# Minibinder changes against a CheY-like chemotaxis protein from Stella

A lone tyrosine, set in a loop, marks the edge of the binding site on this CheY-like chemotaxis protein from Stella. The rest of the site is largely a greasy patch of leucines, methionines and prolines, bordered by acidic residues.

Target sequence: MNGGDGQGLRVLLLEDEALVAMLMEDMLTDLGCVPVGPFAELAEAQAFVRANPQGMDAAIIDINVAGYPSYPLAQMLKETNVPFAFSTGYDVSGIEPEWRQYPWLRKPFMMPDLEQVLATLRSSVPA

Starting binder, 92 residues: DDSEAIERRARRFEKLIEKVEEKMEELIEEFVRFIIEFLESLEDDDEDDGDDDERIEEFRKELEKYLKEIIKDIEAIIMLFMQLEYFLEKNQ

Here is the predicted structure of the unmutated complex.
């Protein structure tokens, strides 16, 4: 079961909180996905996507990473046709209008919420 | 099948709990040190009462950062318990 079959979906994670990143890795693994990263810094994630444009099938990216908005990475994913969702926590004040149509996970979330977002992202992966 | 999967899941939850404990201890220690250093800076620096308002505002900003990190850890703990409950329901 490798990427492109719907099982083994490679999901890039951008999350600056180590505890949340570890939990999300476990949740993704339990759902049969392959976590990529996790990356704690926007620049690291951008460098990875640039060097490995086919290294992920989807992404879940925190909207703020280390005090910086993650929109530059979202733009790169959009331009390379990688479906993604934002994650948000307590400190998010809002999404800029041009990004509001993308799926969201609000922390804390349950496994079914993650499953539903992944199903949405899976349906957006090019055949 | 199920027995090995349950044991693997239990070990991962234990590892996550240990990480939460370590992070919370670090945050508490850093927070306490930050508070003490701020209070000492006000006591040691009796030069200008007007500057205390600016220092209090800087303290409020730093306090907000620490509170946001603590809240993120609490979010992770809640997610861990929700995931544990979900796993237990699925394996009945």
């Amino acid at each position: 079961m490798n990427g492109g079959d719907g099982q083994g979906l490679r999901v890039l994670l951008l999350e600056d909180e180590a505890l949340v990143a570890m939990l999300m890795e476990d949740m993704l693994t339990d759902l049969g996905c392959v976590p990529v990263g996790p990356f704690a810094e926007l620049a690291e994630a951008q460098a990875f996507v640039r060097a490995n444009p086919q290294g992920m099938d989807a992404a879940i990216i925190d909207i703020n990473v280390a005090g910086y908005p993650s929109y530059p990475l979202a733009q790169m994913l959009k331009e390379t046709n990688v479906p993604f969702a934002f994650s948000t926590g307590y400190d998010v004040s809002g999404i800029e209008p041009e990004w509001r149509q993308y799926p969201w996970l609000r922390k804390p979330f349950m496994m079914p919420d993650l499953e539903q977002v992944l199903a949405t992202l899976r349906s957006s992966v090019p055949a | 099948d199920d027995s090995e999967a349950i044991e693997r899941r239990a070990r991962r939850f234990e590892k996550l709990i240990e990480k939460v404990e370590e992070k919370m201890e670090e945050l508490i220690e850093e927070f306490v040190r930050f508070i003490i250093e701020f209070l000492e800076s006000l006591e040691d620096d009796d030069e200008d009462d007007g500057d205390d308002d600016e220092r209090i505002e800087e303290f409020r900003k730093e306090l907000e950062k620490y509170l946001k990190e603590i809240i993120k850890d609490i979010e992770a703990i809640i997610m861990l318990f929700m995931q544990l409950e979900y796993f237990l329901e699925k394996n009945q």

All structures and binding changes described here came from computer prediction, and none was measured in the lab. The binder met the site with two helices. Each mutant was made from, and compared with, the current lead, initially the starting binder.

## 1. p.Leu16Asn + p.Lys23Pro

In helix 1, binder Leu16 rested against target Met22 and Leu23, and binder Lys23 against target Leu19. The modelled interaction got weaker, and no reliable placement emerged. Asparagine is a poor match for greasy neighbours and proline disrupts helices, so either could have been responsible.

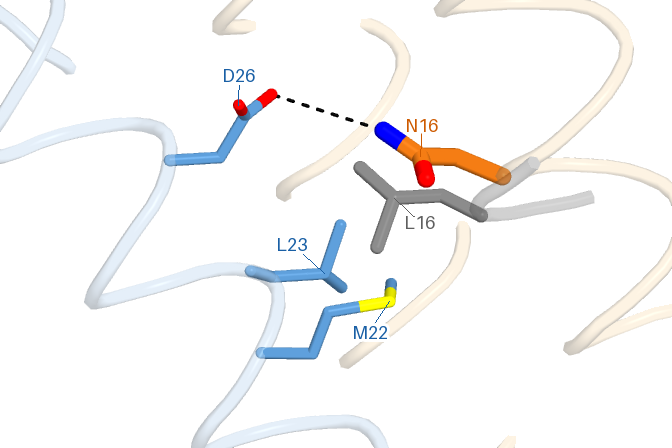
Binder p.Leu16Asn near target Met22, Leu23 and Asp26, with the old side chain gray, the new one orange and target residues blue. Here and below, any dashes link polar atoms that lie close in one sampled model; the text goes by what most predictions agree on, which may be fewer bonds.

## 2. p.Val20Tyr + p.Lys72Ala + p.Leu80Gln

Binder Val20 touched target Leu19. In helix 2, binder Lys72 formed a salt bridge with target Asp16, and binder Leu80 grazed target Leu23. Predicted affinity was far lower, and the binder's position became uncertain. Crowding by tyrosine or a polar glutamine beside the hydrophobic patch may have hurt.

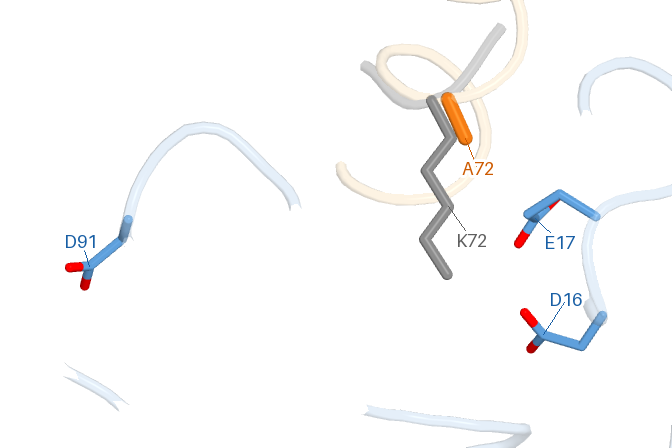
Binder p.Lys72Ala near target Asp16, Glu17 and Asp91.

## 3. p.Leu16Ile + p.Lys23Ile + p.Gln83Gly

Binder Leu16 and Lys23 lay along the target helix bearing Leu19, Met22 and Leu23, while binder Gln83 hydrogen-bonded to target Asp30. The calculation strongly disfavored this mutant and gave no dependable complex. Glycine and β-branched isoleucine both favor helices less than the residues they replaced, which may have mattered.

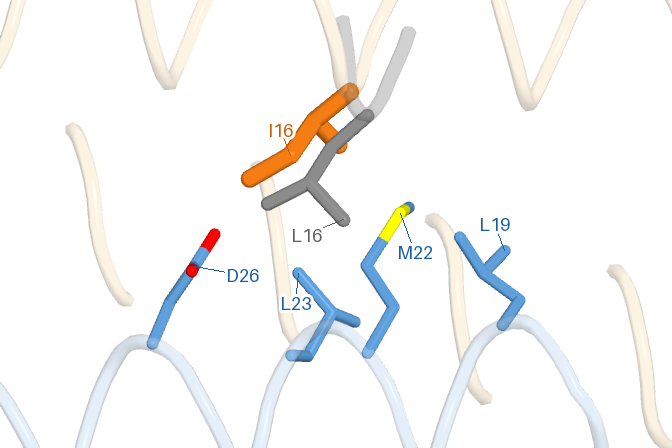
Binder p.Leu16Ile near target Leu19, Met22, Leu23 and Asp26.

## 4. p.Val20Gly + p.Lys61Phe

Binder Val20 leaned on target Leu19, whereas binder Lys61, in helix 2, had no lasting partner on the target. The pair was predicted to strengthen binding, and this mutant became the current lead.

Gly20 only brushed target Leu19, and Phe61 stayed out of contact. Binder Met79 gained target Met27, and binder Gln83 traded its hydrogen bond for contact with target Leu23 and Met27. Removing valine perhaps let the helices settle differently, though neither change was tested alone.

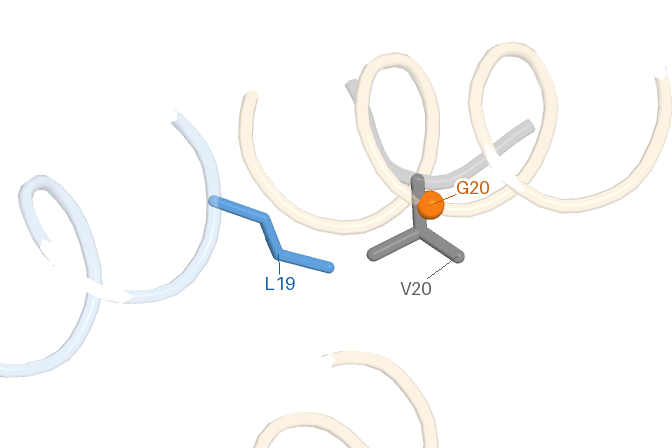
Binder p.Val20Gly beside target Leu19.

## 5. p.Gly20Trp + p.Ala76Tyr + p.Tyr86Val

Binder Gly20 and Ala76 both faced target Leu19, and binder Tyr86 lay against target Met111. The modelled interaction got much weaker.

Tyr76 reached target Leu19, Val20 and Leu23, but Trp20 made little contact and Val86 lost hold of the target. Binder Leu16 and Glu75 also lost contacts, suggesting that the large rings displaced the helices.

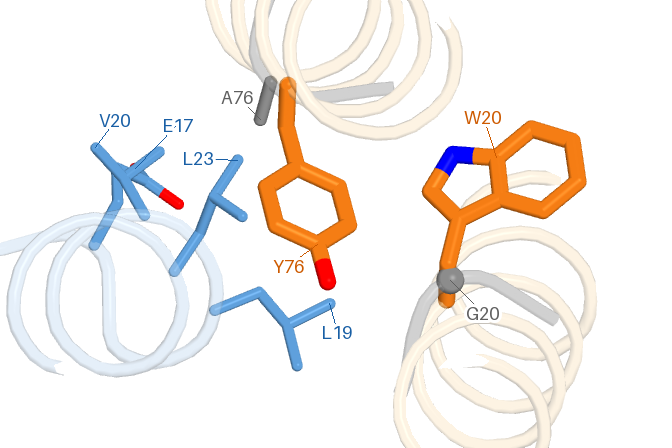
Binder p.Ala76Tyr + p.Gly20Trp near target Glu17, Leu19, Val20 and Leu23.

## 6. p.Glu75Ile + p.Ala76Leu + p.Gln83Ala

Binder Glu75 hydrogen-bonded to the backbone of target Tyr90, binder Ala76 touched target Leu19, and binder Gln83 covered target Leu23 and Met27. Together the changes were predicted to diminish binding sharply.

Ile75 met target Tyr90, Lys107 and Pro108 without the hydrogen bond, Leu76 added target Val20, and Ala83 kept only faint contact. The salt bridge from binder Lys72 to target Asp16 broke. Extra bulk at 76 may have propped helix 2 away.

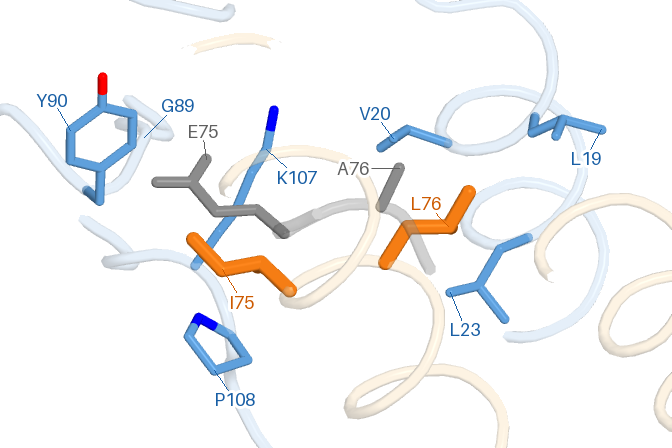
Binder p.Glu75Ile + p.Ala76Leu near target Leu19, Val20, Tyr90, Lys107 and Pro108.

## 7. p.Leu16Gly + p.Lys72Tyr + p.Met79Phe

Binder Leu16 covered target Met22 and Leu23, and binder Lys72 paired with target Asp16. Binder Met79 nestled among target Val20, Leu23, Met27, Pro108 and Phe109. Predicted affinity was much lower.

Gly16 scarcely reached the target, Tyr72 hydrogen-bonded to target Lys107, and Phe79 lost target Val20. Stripping the side chain at 16 and stiffening the one at 79 could each have spoiled the hydrophobic fit.

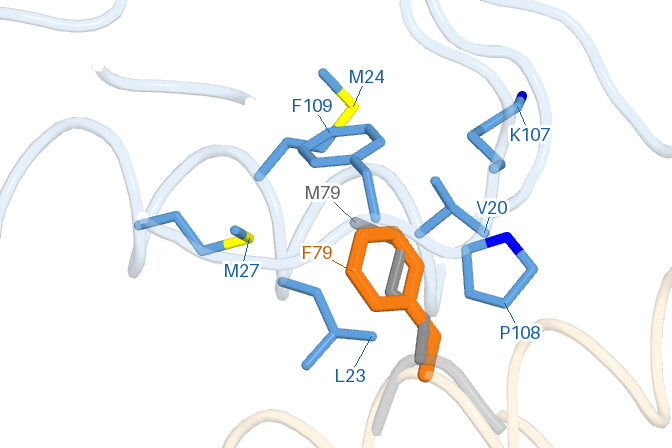
Binder p.Met79Phe among target Val20, Leu23, Met27, Pro108 and Phe109.

## 8. p.Lys23Arg + p.Ala76Arg + p.Gln83Ser

In the current lead, binder Lys23 formed a salt bridge with target Glu17, binder Ala76 touched target Leu19, and binder Gln83 met target Leu23 and Met27. This mutant was heavily disfavored by the calculation, with no trustworthy binding mode. A long, charged arginine in alanine's hydrophobic niche was a plausible cause.

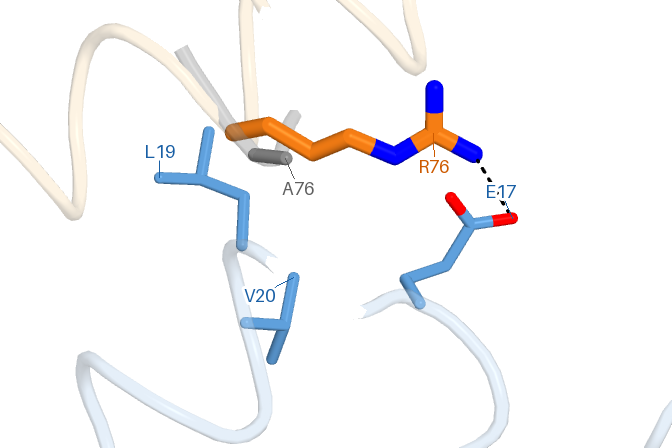
Binder p.Ala76Arg near target Glu17, Leu19 and Val20.

## 9. p.Met79Phe + p.Met82Phe

Both binder methionines touched target Pro108 and Phe109, with Met79 also reaching target Leu23 and Met82 target Met110. The changes were predicted to weaken binding greatly, and the complex could not be placed with confidence. Methionine bends to follow an uneven surface, which rigid rings probably could not do here.

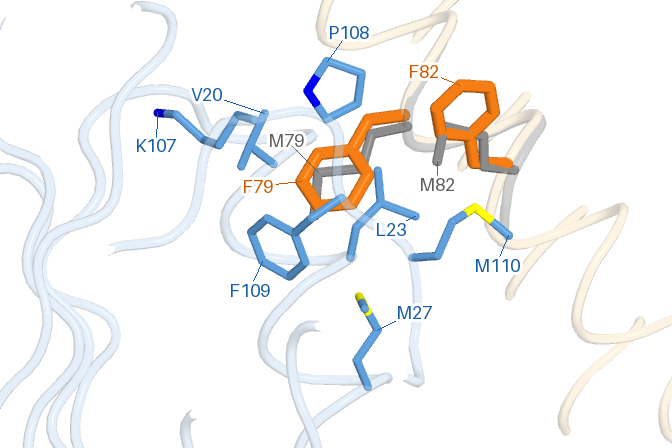
Binder p.Met79Phe + p.Met82Phe near target Leu23, Pro108, Phe109 and Met110.

## 10. p.Arg9Lys + p.Phe13Tyr + p.Asp73Val

In helix 1, binder Arg9 and Phe13 only skimmed target Asp30 and Asp26, respectively. In helix 2, binder Asp73 sat near the like charge of target Glu17. Predicted affinity was higher, making this the current lead.

Lys9 formed salt bridges with target Asp26 and Asp30, while Tyr13 touched target Leu23 and hydrogen-bonded to target Asp26. Val73 removed the like-charge pairing. All three changes suited the site's acidic border, and their contributions could not be separated.

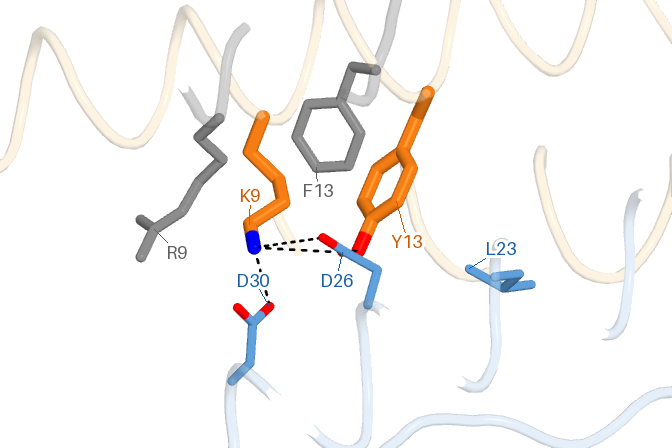
Binder p.Phe13Tyr + p.Arg9Lys near target Leu23, Asp26 and Asp30.

## 11. p.Glu75Trp + p.Gln83Lys

Binder Glu75 lay along target Gly89 and Tyr90, and binder Gln83 against target Leu23 and Met27. The modelled interaction got weaker.

The binder shifted, with Trp75 moving onto target Val20, Leu23 and the Lys107–Phe109 loop, and Lys83 bridging to target Asp26 and Asp30. Binder Lys9, Tyr13 and Lys72 each lost a partner, so the new contacts apparently came at the expense of a better arrangement.

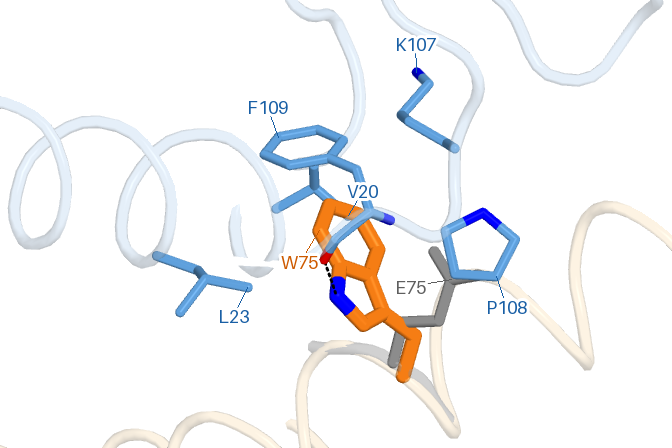
Binder p.Glu75Trp near target Val20, Leu23 and Lys107–Phe109, with the old binder laid onto the new pose.

## 12. p.Lys72Val + p.Glu75Val

Binder Lys72 supplied the salt bridge to target Asp16, and binder Glu75 the hydrogen bond to the target Tyr90 backbone. Predicted affinity was essentially unchanged, and the current lead was kept.

Val72 touched target Glu17, and Val75 target Lys107 and Pro108. Both polar links therefore seemed dispensable, perhaps because nonpolar contact compensated.

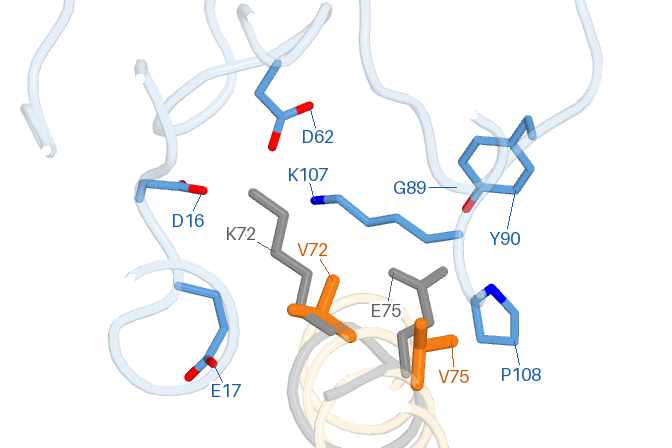
Binder p.Glu75Val + p.Lys72Val near target Asp16, Glu17, Tyr90, Lys107 and Pro108.

## 13. p.Tyr13Trp + p.Leu16Met + p.Gln83Ala

Binder Tyr13 touched target Leu23 and hydrogen-bonded to target Asp26. Binder Leu16 now reached only target Met22, and binder Gln83 covered target Leu23 and Met27. The combination was predicted to boost binding and took over as the current lead.

Trp13 kept both interactions, Met16 spanned target Met22 and Leu23, and Ala83 retained target Leu23. Methionine's flexible reach may have helped, although no change was isolated. Ala83's presence here suggested it was not the main fault in mutant 6.

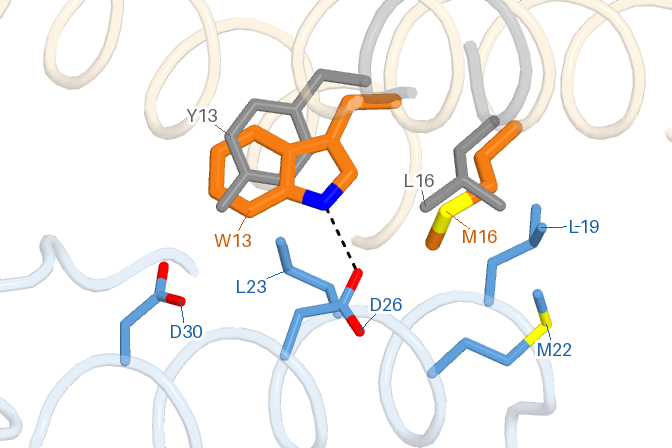
Binder p.Tyr13Trp + p.Leu16Met near target Met22, Leu23 and Asp26.

## 14. p.Trp13Tyr + p.Glu75Ile

Binder Trp13 engaged target Leu23 and Asp26, and binder Glu75 the target Gly89–Tyr90 loop. The calculation had no clear preference, so the current lead stood.

Tyr13 preserved the hydrogen bond to target Asp26, while Ile75 lay against target Tyr90, Lys107 and Pro108. Either aromatic donor appeared to serve at 13, and a mid-sized hydrophobic residue was again tolerated at 75.

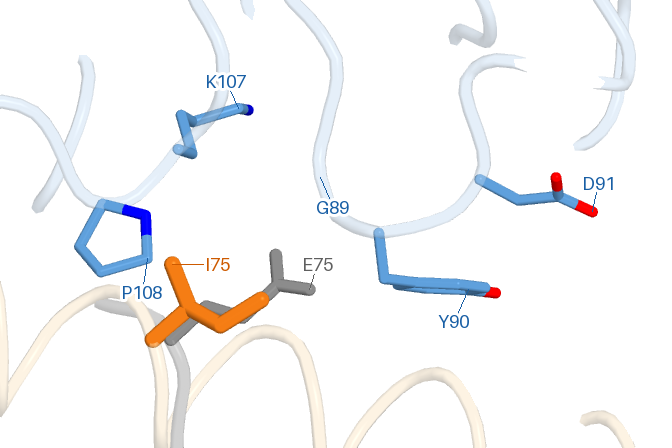
Binder p.Glu75Ile near target Gly89, Tyr90, Lys107 and Pro108.

## 15. p.Lys68Gln + p.Glu75Ile + p.Ala76Leu

In helix 2, binder Lys68 grazed target Asp91, Glu75 bonded to the target Tyr90 backbone, and Ala76 lightly touched target Glu17, Leu19 and Val20. Predicted affinity dropped steeply.

Gln68 made no lasting contact, Ile75 met target Lys107 and Pro108, and Leu76 pressed on target Leu19 and Val20. Binder Met79 lost target Val20, and binder Lys72 its salt bridge. With Ile75 tolerated in mutant 14, suspicion fell on Leu76.

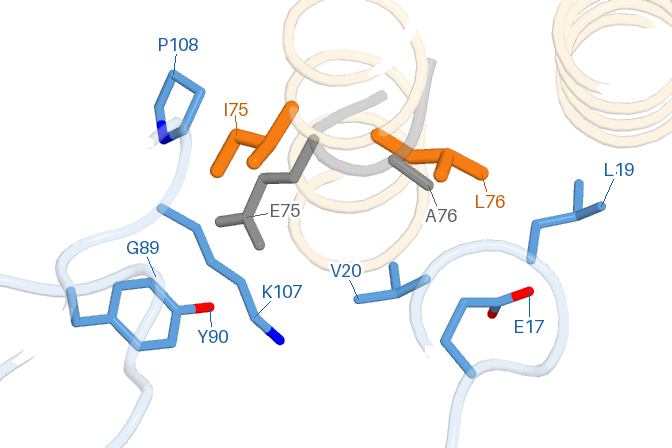
Binder p.Glu75Ile + p.Ala76Leu near target Leu19, Val20, Tyr90, Lys107 and Pro108.

## 16. p.Trp13Tyr + p.Ala76Leu + p.Leu84Ile

Binder Trp13 held target Leu23 and Asp26, binder Ala76 sat close to target Leu19 and Val20, and binder Leu84 had no consistent target contact. These changes were predicted to weaken binding substantially.

Leu76 again met target Leu19 and Val20, and again binder Met79 and Lys72 lost partners. Tyr13 lost the hydrogen bond, and Ile84 stayed clear of the target. The recurring pattern suggested that leucine at 76 acted as a wedge.

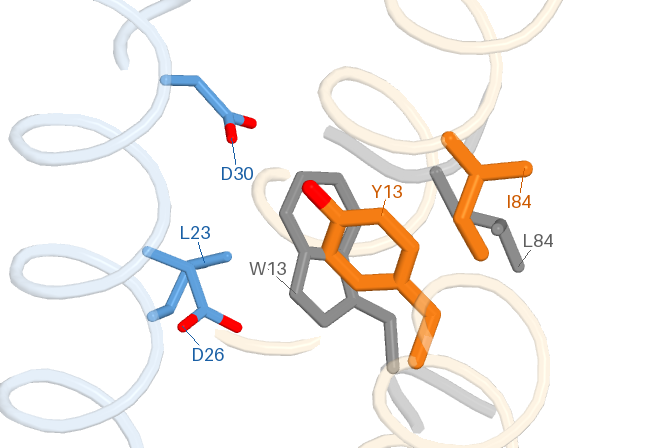
Binder p.Trp13Tyr + p.Leu84Ile, shown with target Leu23, Asp26 and Asp30.

## 17. p.Arg12Lys + p.Lys68Gln

Binder Arg12, in helix 1, formed a salt bridge with target Asp26, and binder Lys68 brushed target Asp91. The modelled interaction stayed about as strong, and the current lead remained.

Lys12 kept the salt bridge and Gln68 was out of contact. Either positive residue seemed adequate at 12, and the tolerance of Gln68 further implicated Leu76 in mutant 15.

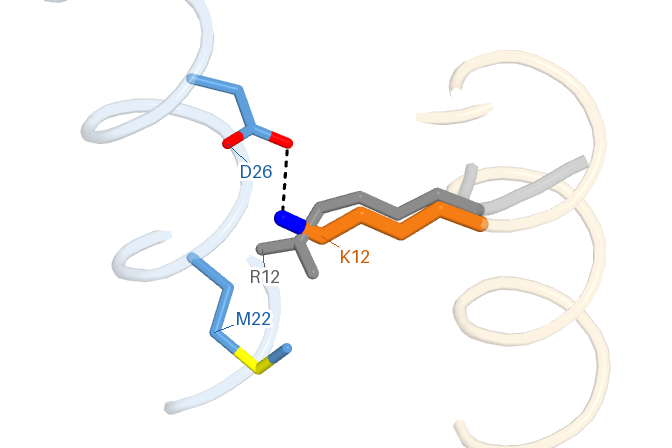
Binder p.Arg12Lys near target Met22 and Asp26.

## Final design

Mutant 13 was the best overall, with a confidently modelled interface and far higher predicted affinity than the start. It carried p.Arg9Lys + p.Phe13Trp + p.Leu16Met + p.Val20Gly + p.Lys61Phe + p.Asp73Val + p.Gln83Ala.

Final sequence: DDSEAIERKARRWEKMIEKGEEKMEELIEEFVRFIIEFLESLEDDDEDDGDDDERIEEFRFELEKYLKEIIKVIEAIIMLFMALEYFLEKNQ

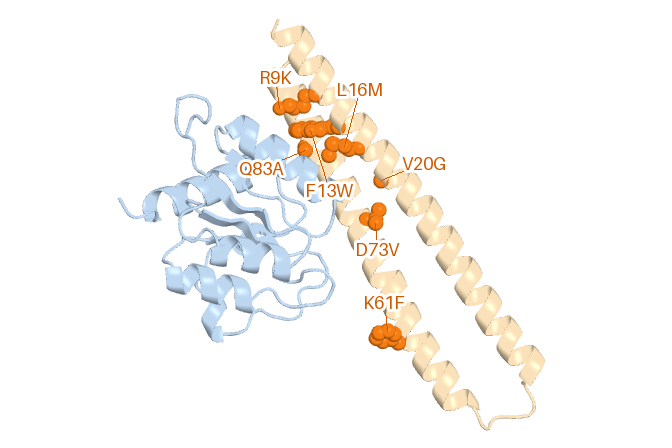
The final complex, with the target pale blue, the binder pale orange and side chains that differ from the start as orange spheres.

## What the target wants

The predictions favor flexible hydrophobic side chains over the target's greasy patch: binder Met16 against target Met22 and Leu23, Met79 between target Val20, Leu23, Pro108 and Phe109, and Met82 on target Pro108 and Met110. Binder Leu80 and Ala83 complete the cover of target Leu23, while binder Ile78 and Tyr86 follow target Pro108 and Met110–Pro112.

At target Asp26 and Asp30, they favor positive residues at binder positions 9 and 12 and an aromatic hydrogen-bond donor, tryptophan or tyrosine, at 13. Near target Glu17, they favor keeping Lys23 and a neutral residue at 73. Binder positions 72 and 75 appear more forgiving, accepting valine in place of their polar links.

Opposite target Leu19, the predictions favor small residues, glycine at binder position 20 and alanine at 76. Every enlargement at 76 came with a large predicted loss, although always alongside other changes. Large rings at 20, 75, 79 and 82, and proline within helix 1, likewise appeared only in disfavored mutants and are best avoided.